The target is a DUF2795 domain-containing protein from Pseudonocardia, possibly a single domain of it. Its site is largely helical and mixes acidic side chains with hydrophobic ones.

Target sequence: MGQDDRPADPDRVPVTRVEVLDFVGDLFGRGPVPRAALLAAARAEDARARLHEVLDAALPDRPLTGLDDLWRHVDVPEDLGAVRGSPSPR

Starting antibody Fv: VH: QVQLVQSGAEVKKPGSSVKVSCKASGYYFNVRIISWVRQAPGQGLEYLGYIYTYNGQFNYNDKFKGRVTITADKSTSTAYMELSSLRSEDTAVYYCARQRTLFSRMRSIVWGQGTMVTVSS VL: DVVMTQSPLSLPVTLGQPASISCRSSQSVVDLFGDTDLYWFQQRPGQSPRRLIYKVSKRDSGVPDRFSGSGSGTDFTLKISRVEAEDVGVYYCMQLSPLLLTFGQGTKLEIK

This is the structural model for those sequences.
């Protein structure tokens, strides 16, 4: 997995579920989560532009009921795979 | 309201093992990096290793090779660090620390309260 | 592995005067997004470390603006414009690359 190559351009790094959860995961588990709350959390955490674009384009204009609901709309890979110089995921 | 609560202080004899727990609250445990750091009396911070709770990926500081084991239990939102073959120089406060991951730029690293481990003969 | 080297290791400062702490990394500490993952931590006596600066120059929430970070490449600096009594403690630079934390030796700041 060409895993020693780190992109210099952050816009080339794909958005993943791990990244999304890093910014918004704490919002789930306490009832439905409004679109505005998800976008605000990403903004408050200074998320990169590509994450903002993905969320803005994909999130429905209604509260999300949970992570399963989130993934129905935000169609991104699970993760980037193992970081270079680290053990394989498993 | 994010907290890491560590297990209590321990007094151990040389040659034994210690396992320190680190229970997370107030966030999704499954997508976090939990790191372990120690500080011997009068010394600087020393990194032991990490676990990426999402997939179980881990790495250890070579200095502790063969003596440290870091694990996580997603069902209890708890990470563990076990250090074996204890020596007197392993006397230190052991901290767990949570990182938001490499992506978050605004959040501080959250530290546990520390666990004093004393190794004495 | 990345080695982080701080200087000075001991920094006595007169109250109200500036302080400057240097940190050098043995290699680049750029993350997956092209950001430089260089952090500064403060540890007051008897307390857990507290993050002051992330990504070279960005202050954490609640950190006074007398603290500033700068640098590029492998050379980084933490500055305190006017040292106050509560600034006593040990200051660490830290890198995160890619998932491995590495700390500098620490700089003990004291009031003369």
């Amino acid at each position: 997995m060409g895993q020693d190559d780190r992109p210099a351009d952050p816009d080339r790094v794909p958005v993943t579920r791990v990244e999304v959860l890093d910014f918004v995961g704490d919002l789930f588990g306490r009832g439905p989560v409004p679109r505005a709350a998800l976008l605000a959390a990403a903004r408050a955490e200074d998320a990169r532009a590509r994450l903002h674009e993905v969320l803005d384009a994909a999130l429905p204009d209604r509260p999300l009921t949970g992570l399963d609901d989130l993934w129905r709309h935000v169609d991104v890979p699970e993760d980037l795979g193992a970081v270079r110089g680290s053990p394989s995921p498993r | 309201q994010v907290q890491l609560v560590q297990s209590g202080a321990e007094v151990k004899k040389p040659g034994s093992s210690v396992k320190v727990s680190c229970k997370a609250s107030g966030y999704y445990f499954n997508v976090r990096i939990i790191s372990w750091v120690r500080q011997a009396p009068g010394q600087g911070l020393e990194y032991l290793g990490y676990i990426y709770t999402y997939n179980g990926q881990f790495n250890y500081n070579d200095k502790f090779k063969g003596r440290v084991t870091i694990t996580a239990d997603k069902s209890t939102s708890t990470a563990y660090m076990e250090l074996s073959s204890l020596r007197s120089e392993d006397t230190a406060v052991y901290y767990c620390a949570r990182q938001r991951t490499l992506f978050s730029r605004m959040r501080s690293i959250v530290w546990g309260q520390g666990t004093m481990v004393t190794v004495s003969s | 592995d990345v080695v982080m080297t701080q200087s000075p290791l001991s920094l006595p400062v007169t109250l109200g005067q500036p302080a400057s702490i240097s940190c050098r990394s043995s290699q680049s500490v750029v993350d997956l997004f092209g950001d430089t993952d260089l952090y500064w931590f403060q540890q007051r006596p008897g307390q857990s470390p507290r993050r002051l600066i992330y990504k070279v120059s960005k202050r954490d929430s609640g950190v006074p603006d007398r603290f500033s970070g700068s640098g590029s490449g492998t050379d980084f600096t933490l500055k305190i414009s006017r040292v106050e009594a509560e600034d006593v403690g040990v200051y660490y630079c830290m890198q995160l690359s890619p998932l491995l934390l590495t700390f500098g030796q620490g700089t003990k700041l004291e009031i003369k």

Binder residues are labelled heavy or light, and numbering is sequential along each chain. All structures and outcomes here are computed predictions, with no measurements behind them. Each design makes one substitution in the incumbent, the best design so far.

## Heavy V31M

Heavy V31, in CDR-H1, rests against target L21. Is V to M at position 31 worth pursuing?

Not for binding, which is predicted to be about the same, so the incumbent stays. Methionine reaches target V18 as well as L21, but the extra contact brings no evident benefit.

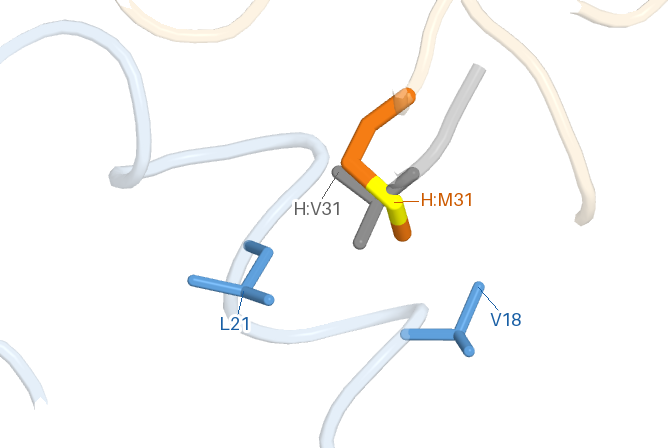
Heavy V31M, with the old side chain gray, the new one orange, and target V18 and L21 blue. Dashes in these pictures mark polar contacts in a single prediction; the discussion ignores those that don't recur across predictions.

## Heavy Y28F

Heavy Y28, in CDR-H1, lies against target G25 and L67 and makes a backbone hydrogen bond to D26. If built, would a design with Y to F at position 28 beat the incumbent?

Most likely, yes: it is predicted to bind better and becomes the incumbent. Phenylalanine keeps those contacts and adds target L21, while heavy Y54 gains a hydrogen bond to target D79. A ring without a hydroxyl may better suit this largely nonpolar patch.

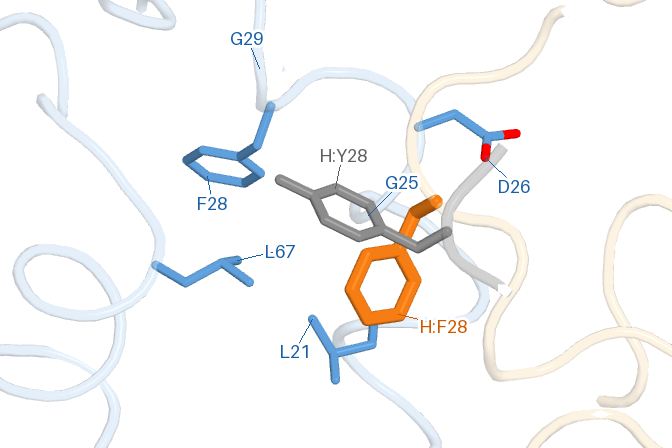
Heavy Y28F with target L21, G25, D26, F28, G29 and L67.

## Heavy F103Y

Heavy F103, in CDR-H3, contacts target E19 and F23. Does F to Y at position 103 improve the fit?

No, predicted binding worsens. Tyrosine keeps target E19 but trades F23 for V18 and L80. The hydroxyl may be hard to accommodate where the plain ring meets target F23.

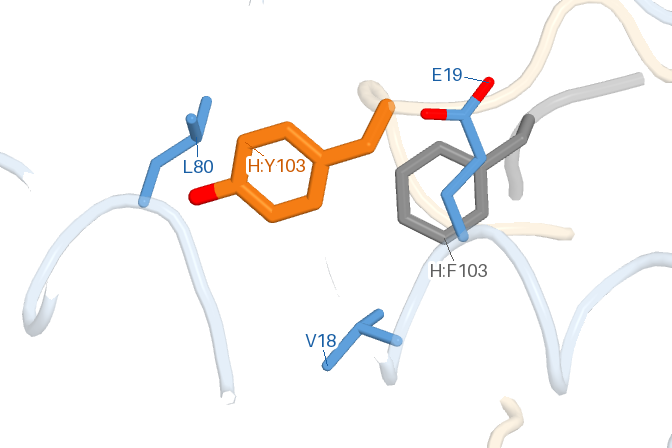
Heavy F103Y with target V18, E19 and L80, the old binder overlaid on the new pose.

## Heavy Y52I

Heavy Y52, in CDR-H2, only grazes target V18. Is Y to I at position 52 predicted to improve on the incumbent?

No, it is a step backward. Isoleucine makes no lasting target contact, the binder shifts, and heavy F28 loses its hold on target L21 and D26. The tyrosine ring may help position the binder despite its light contact.

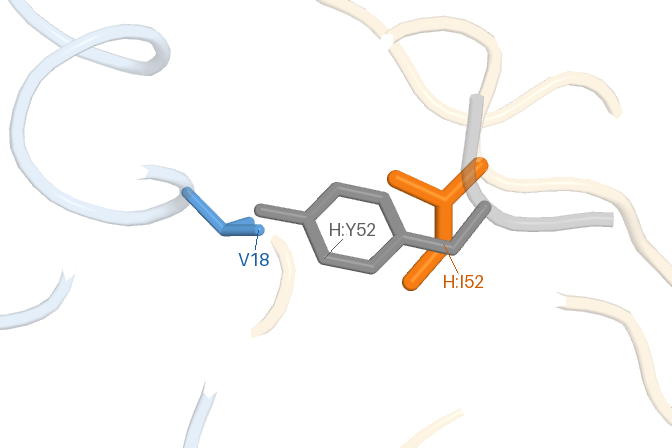
Heavy Y52I with target V18, the old binder overlaid on the new pose.

## Heavy Y54R

Heavy Y54, in CDR-H2, touches target V18 and hydrogen-bonds to D79. Is Y to R at position 54 any cause for concern?

Yes, binding is predicted to weaken. Arginine keeps target V18 and forms salt bridges with E78 and D79, but the binder moves and light L32 leaves target P89. Charges are costly to strip of water, and these pairings may not make up for the lost ring.

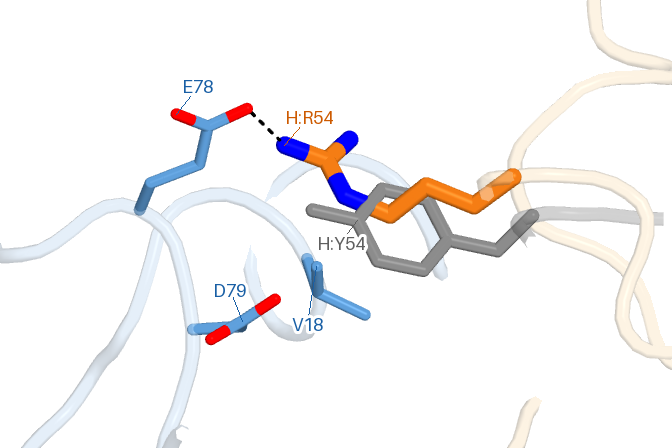
Heavy Y54R with target V18, E78 and D79.

## Light G34V

Light G34, in CDR-L1, brushes target P7. What is the verdict on G to V at position 34?

Unfavourable, with weaker predicted binding. Valine only skims target P7 and P10. The binder shifts, losing hydrogen bonds from heavy R32 to the target D22 backbone and from heavy Y54 to target D79. A branched side chain may disturb a loop shape that glycine allows.

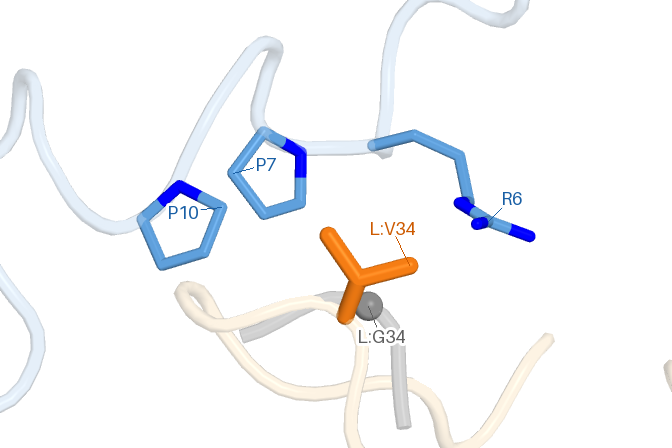
Light G34V with target R6, P7 and P10.

## Heavy T101Q

Heavy T101, in CDR-H3, sits against target D22. Is T to Q at position 101 worth taking further?

No, it is predicted to bind worse. The design has no reliable modelled placement, so contacts cannot explain the result. There may be too little room for a longer side chain.

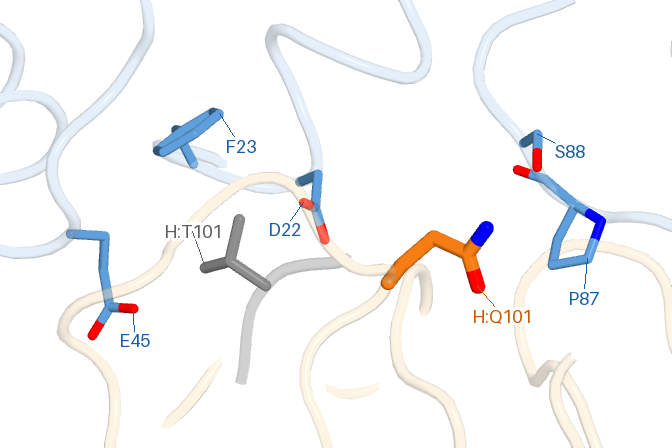
Heavy T101Q overlaid on the earlier pose, with target D22, F23, E45, P87 and S88.

## Heavy R100L

Heavy R100, in CDR-H3, lies against target E45 and forms a salt bridge with it. Would a design with R to L at position 100 outdo the incumbent?

Probably so: predicted binding improves, and the substitution is carried forward. Leucine itself has no persistent target contact. The binder resettles, with heavy F28 moving from target L21 and G25 onto target D26, F28 and G29. The benefit therefore seems indirect, perhaps through the shape of CDR-H3.

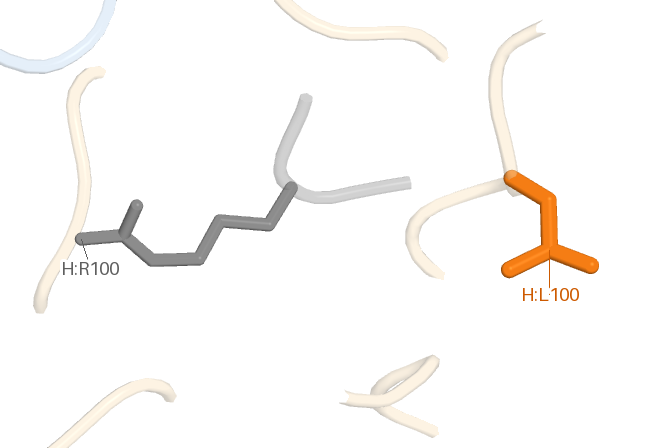
Heavy R100L, the old binder overlaid on the new pose, with no target residue near enough to draw.

## Heavy T101G

Heavy T101 still contacts target D22. Does T to G at position 101 make the surfaces more complementary?

Yes, modelled binding improves, and this design becomes the incumbent. Glycine hardly meets target D22, but heavy L102 gains a backbone hydrogen bond to it, and heavy S104 gains a hydrogen bond to target E45. A small, flexible residue probably lets the loop settle, which also fits the loss with glutamine.

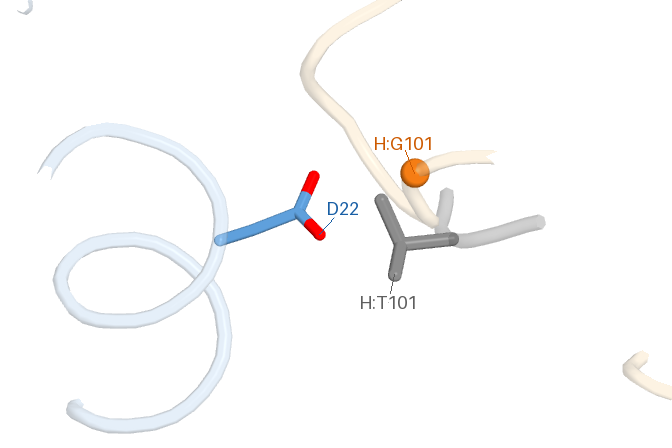
Heavy T101G with target D22.

## Heavy F103E

Heavy F103 now nestles among target V18, E19, D22 and F23, with a backbone hydrogen bond to D22. Is F to E at position 103 expected to be an improvement?

No, predicted binding is far worse. Glutamate makes only glancing contacts, the binder shifts, and heavy S104 loses its contact with target F23 and its hydrogen bond to E45. Lost ring packing and repulsion from target E19 and D22 are likely causes.

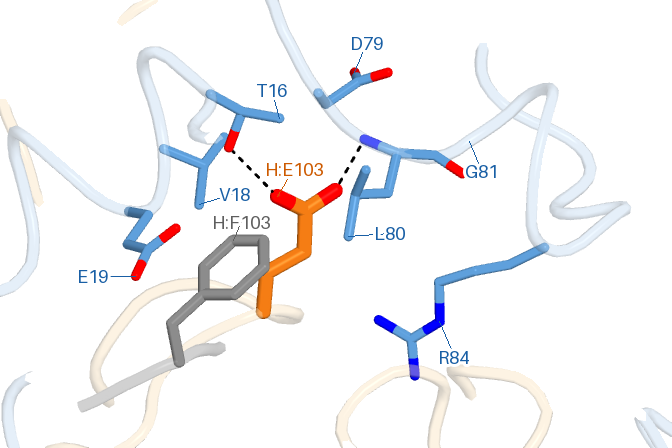
Heavy F103E with target T16, V18, E19, L80 and R84, the old binder overlaid on the new pose.

## Heavy F103L

The incumbent keeps heavy F103 against target V18, E19, D22 and F23. Should F to L at position 103 worry a designer?

Yes, binding is expected to worsen. Leucine retains target E19 and the backbone bond to D22 but loses V18 and F23. Its nonpolar character may explain why it fares better than glutamate, yet it apparently cannot fill the space as phenylalanine does.

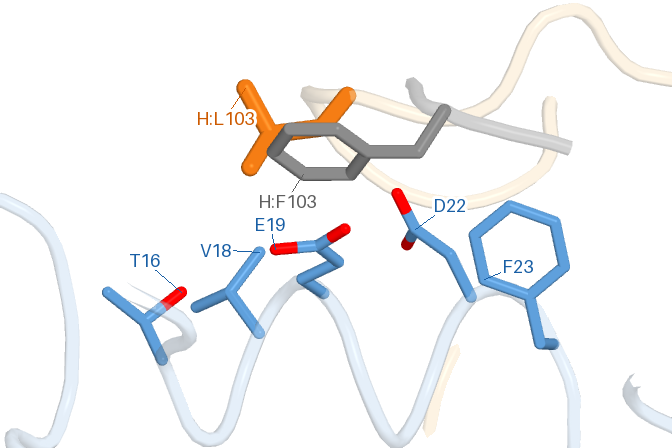
Heavy F103L with target T16, V18, E19, D22 and F23.

## Heavy F28M

Heavy F28 rests on target D26, F28 and G29. How does F to M at position 28 fare?

Poorly, with much weaker predicted binding. Methionine touches target F28, G29 and L67 and makes a backbone hydrogen bond to D26, but the binder moves and heavy M106 leaves target E45. A rigid, nonpolar ring may seat the binder better than a flexible chain, though the contacts alone do not explain so large a loss.

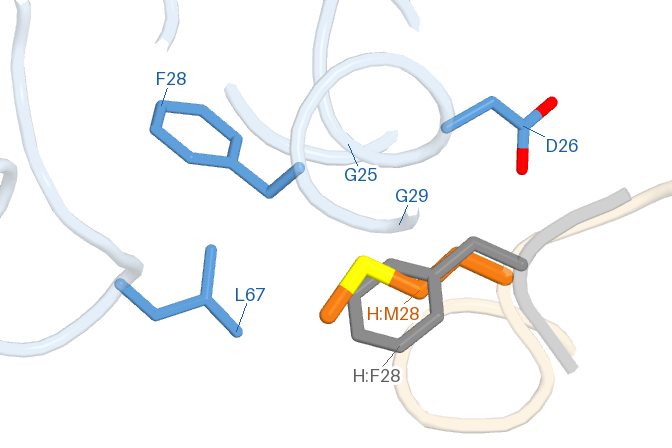
Heavy F28M with target G25, D26, F28, G29 and L67.

## Heavy Y54K

Heavy Y54 now lies against target L21 and L67 and hydrogen-bonds to W71. If made, would a design with Y to K at position 54 surpass the incumbent?

Probably not; it is predicted to fall far short. No dependable pose emerges, so its contacts are unknown. Together with the arginine result, this suggests that a neutral aromatic suits the position better than a long, positive side chain.

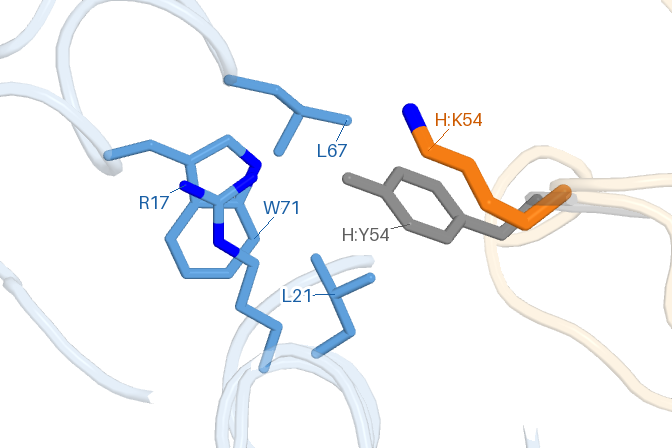
Heavy Y54K overlaid on the earlier pose, with target R17, L21, L67 and W71.

## Heavy F58I

Heavy F58, in CDR-H2, leans on target P89. Does F to I at position 58 give a better-matched interface?

No, computed binding declines. Isoleucine has no stable target contact. Aromatic faces often stack well on proline, and the shorter, branched side chain probably cannot reach it.

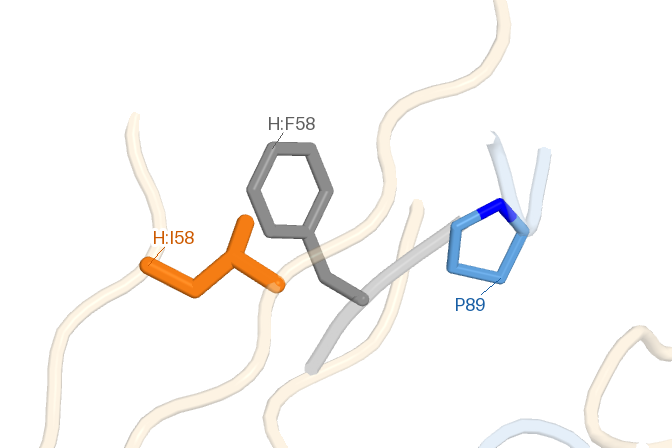
Heavy F58I with target P89.

## Heavy S104G

Heavy S104, in CDR-H3, touches target F23 and E45, hydrogen-bonds to E45 and makes a backbone hydrogen bond to D22. Is S to G at position 104 predicted to be an advance?

No, it is a large step backward. Glycine holds none of these contacts. Removing the hydroxyl plausibly costs the bond to target E45, and added flexibility may loosen the backbone from D22.

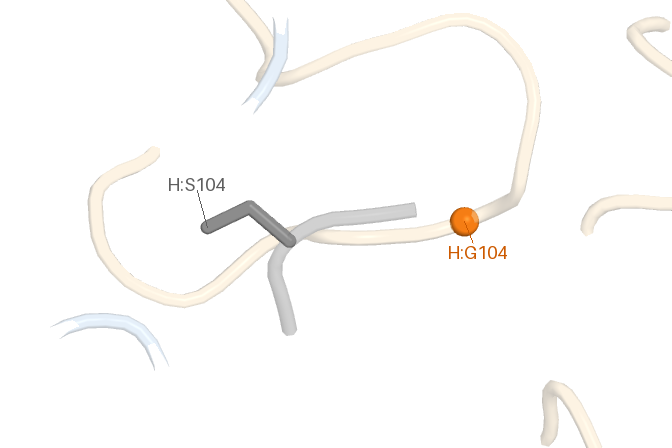
Heavy S104G, the old binder overlaid on the new pose, with no target residue near enough to draw.

## What the target wants

The best design combines heavy Y28F, R100L and T101G. It is predicted to bind far better than the start, with moderate confidence in its modelled interface.

Final sequence: VH: QVQLVQSGAEVKKPGSSVKVSCKASGYFFNVRIISWVRQAPGQGLEYLGYIYTYNGQFNYNDKFKGRVTITADKSTSTAYMELSSLRSEDTAVYYCARQLGLFSRMRSIVWGQGTMVTVSS VL: DVVMTQSPLSLPVTLGQPASISCRSSQSVVDLFGDTDLYWFQQRPGQSPRRLIYKVSKRDSGVPDRFSGSGSGTDFTLKISRVEAEDVGVYYCMQLSPLLLTFGQGTKLEIK

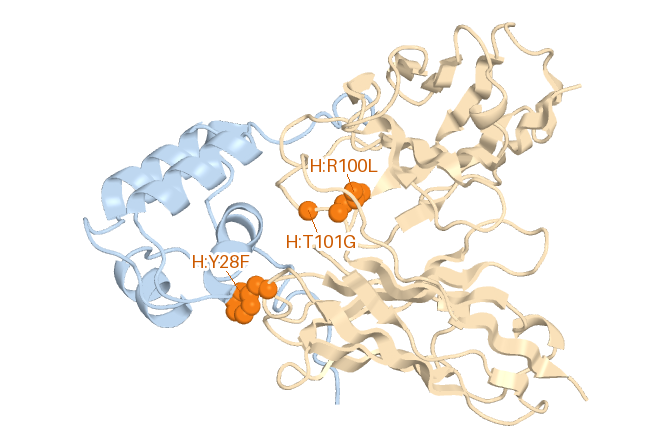
The final complex, with the target pale blue, the binder pale orange and the side chains that differ from the start as orange spheres.

The predictions favor a polar anchor at target D22 and D26. Heavy R32 forms salt bridges with both and heavy R107 with D26, though neither arginine is varied here. Heavy L102, F103 and S104 make backbone hydrogen bonds to target D22. This loop does best with leucine at 100, glycine at 101 and serine at 104, where it also bonds to target E45.

Around that anchor, the predictions favor aromatic rings: heavy F103 on target V18, E19 and F23; heavy F28 on target D26, F28 and G29; heavy Y54 by target L21, L67 and W71; heavy Y52 on target V18; and heavy F58 on target P89. Light F33, also untested, covers target P10, V13 and R48, and its neighbour at light 34 does better as glycine than valine.

They disfavor replacing those heavy-chain rings with aliphatic or charged side chains, adding a hydroxyl at heavy 28 or 103, lengthening heavy 101 and removing the serine at heavy 104. Even on this acidic surface, a salt bridge is no guarantee of better predicted binding.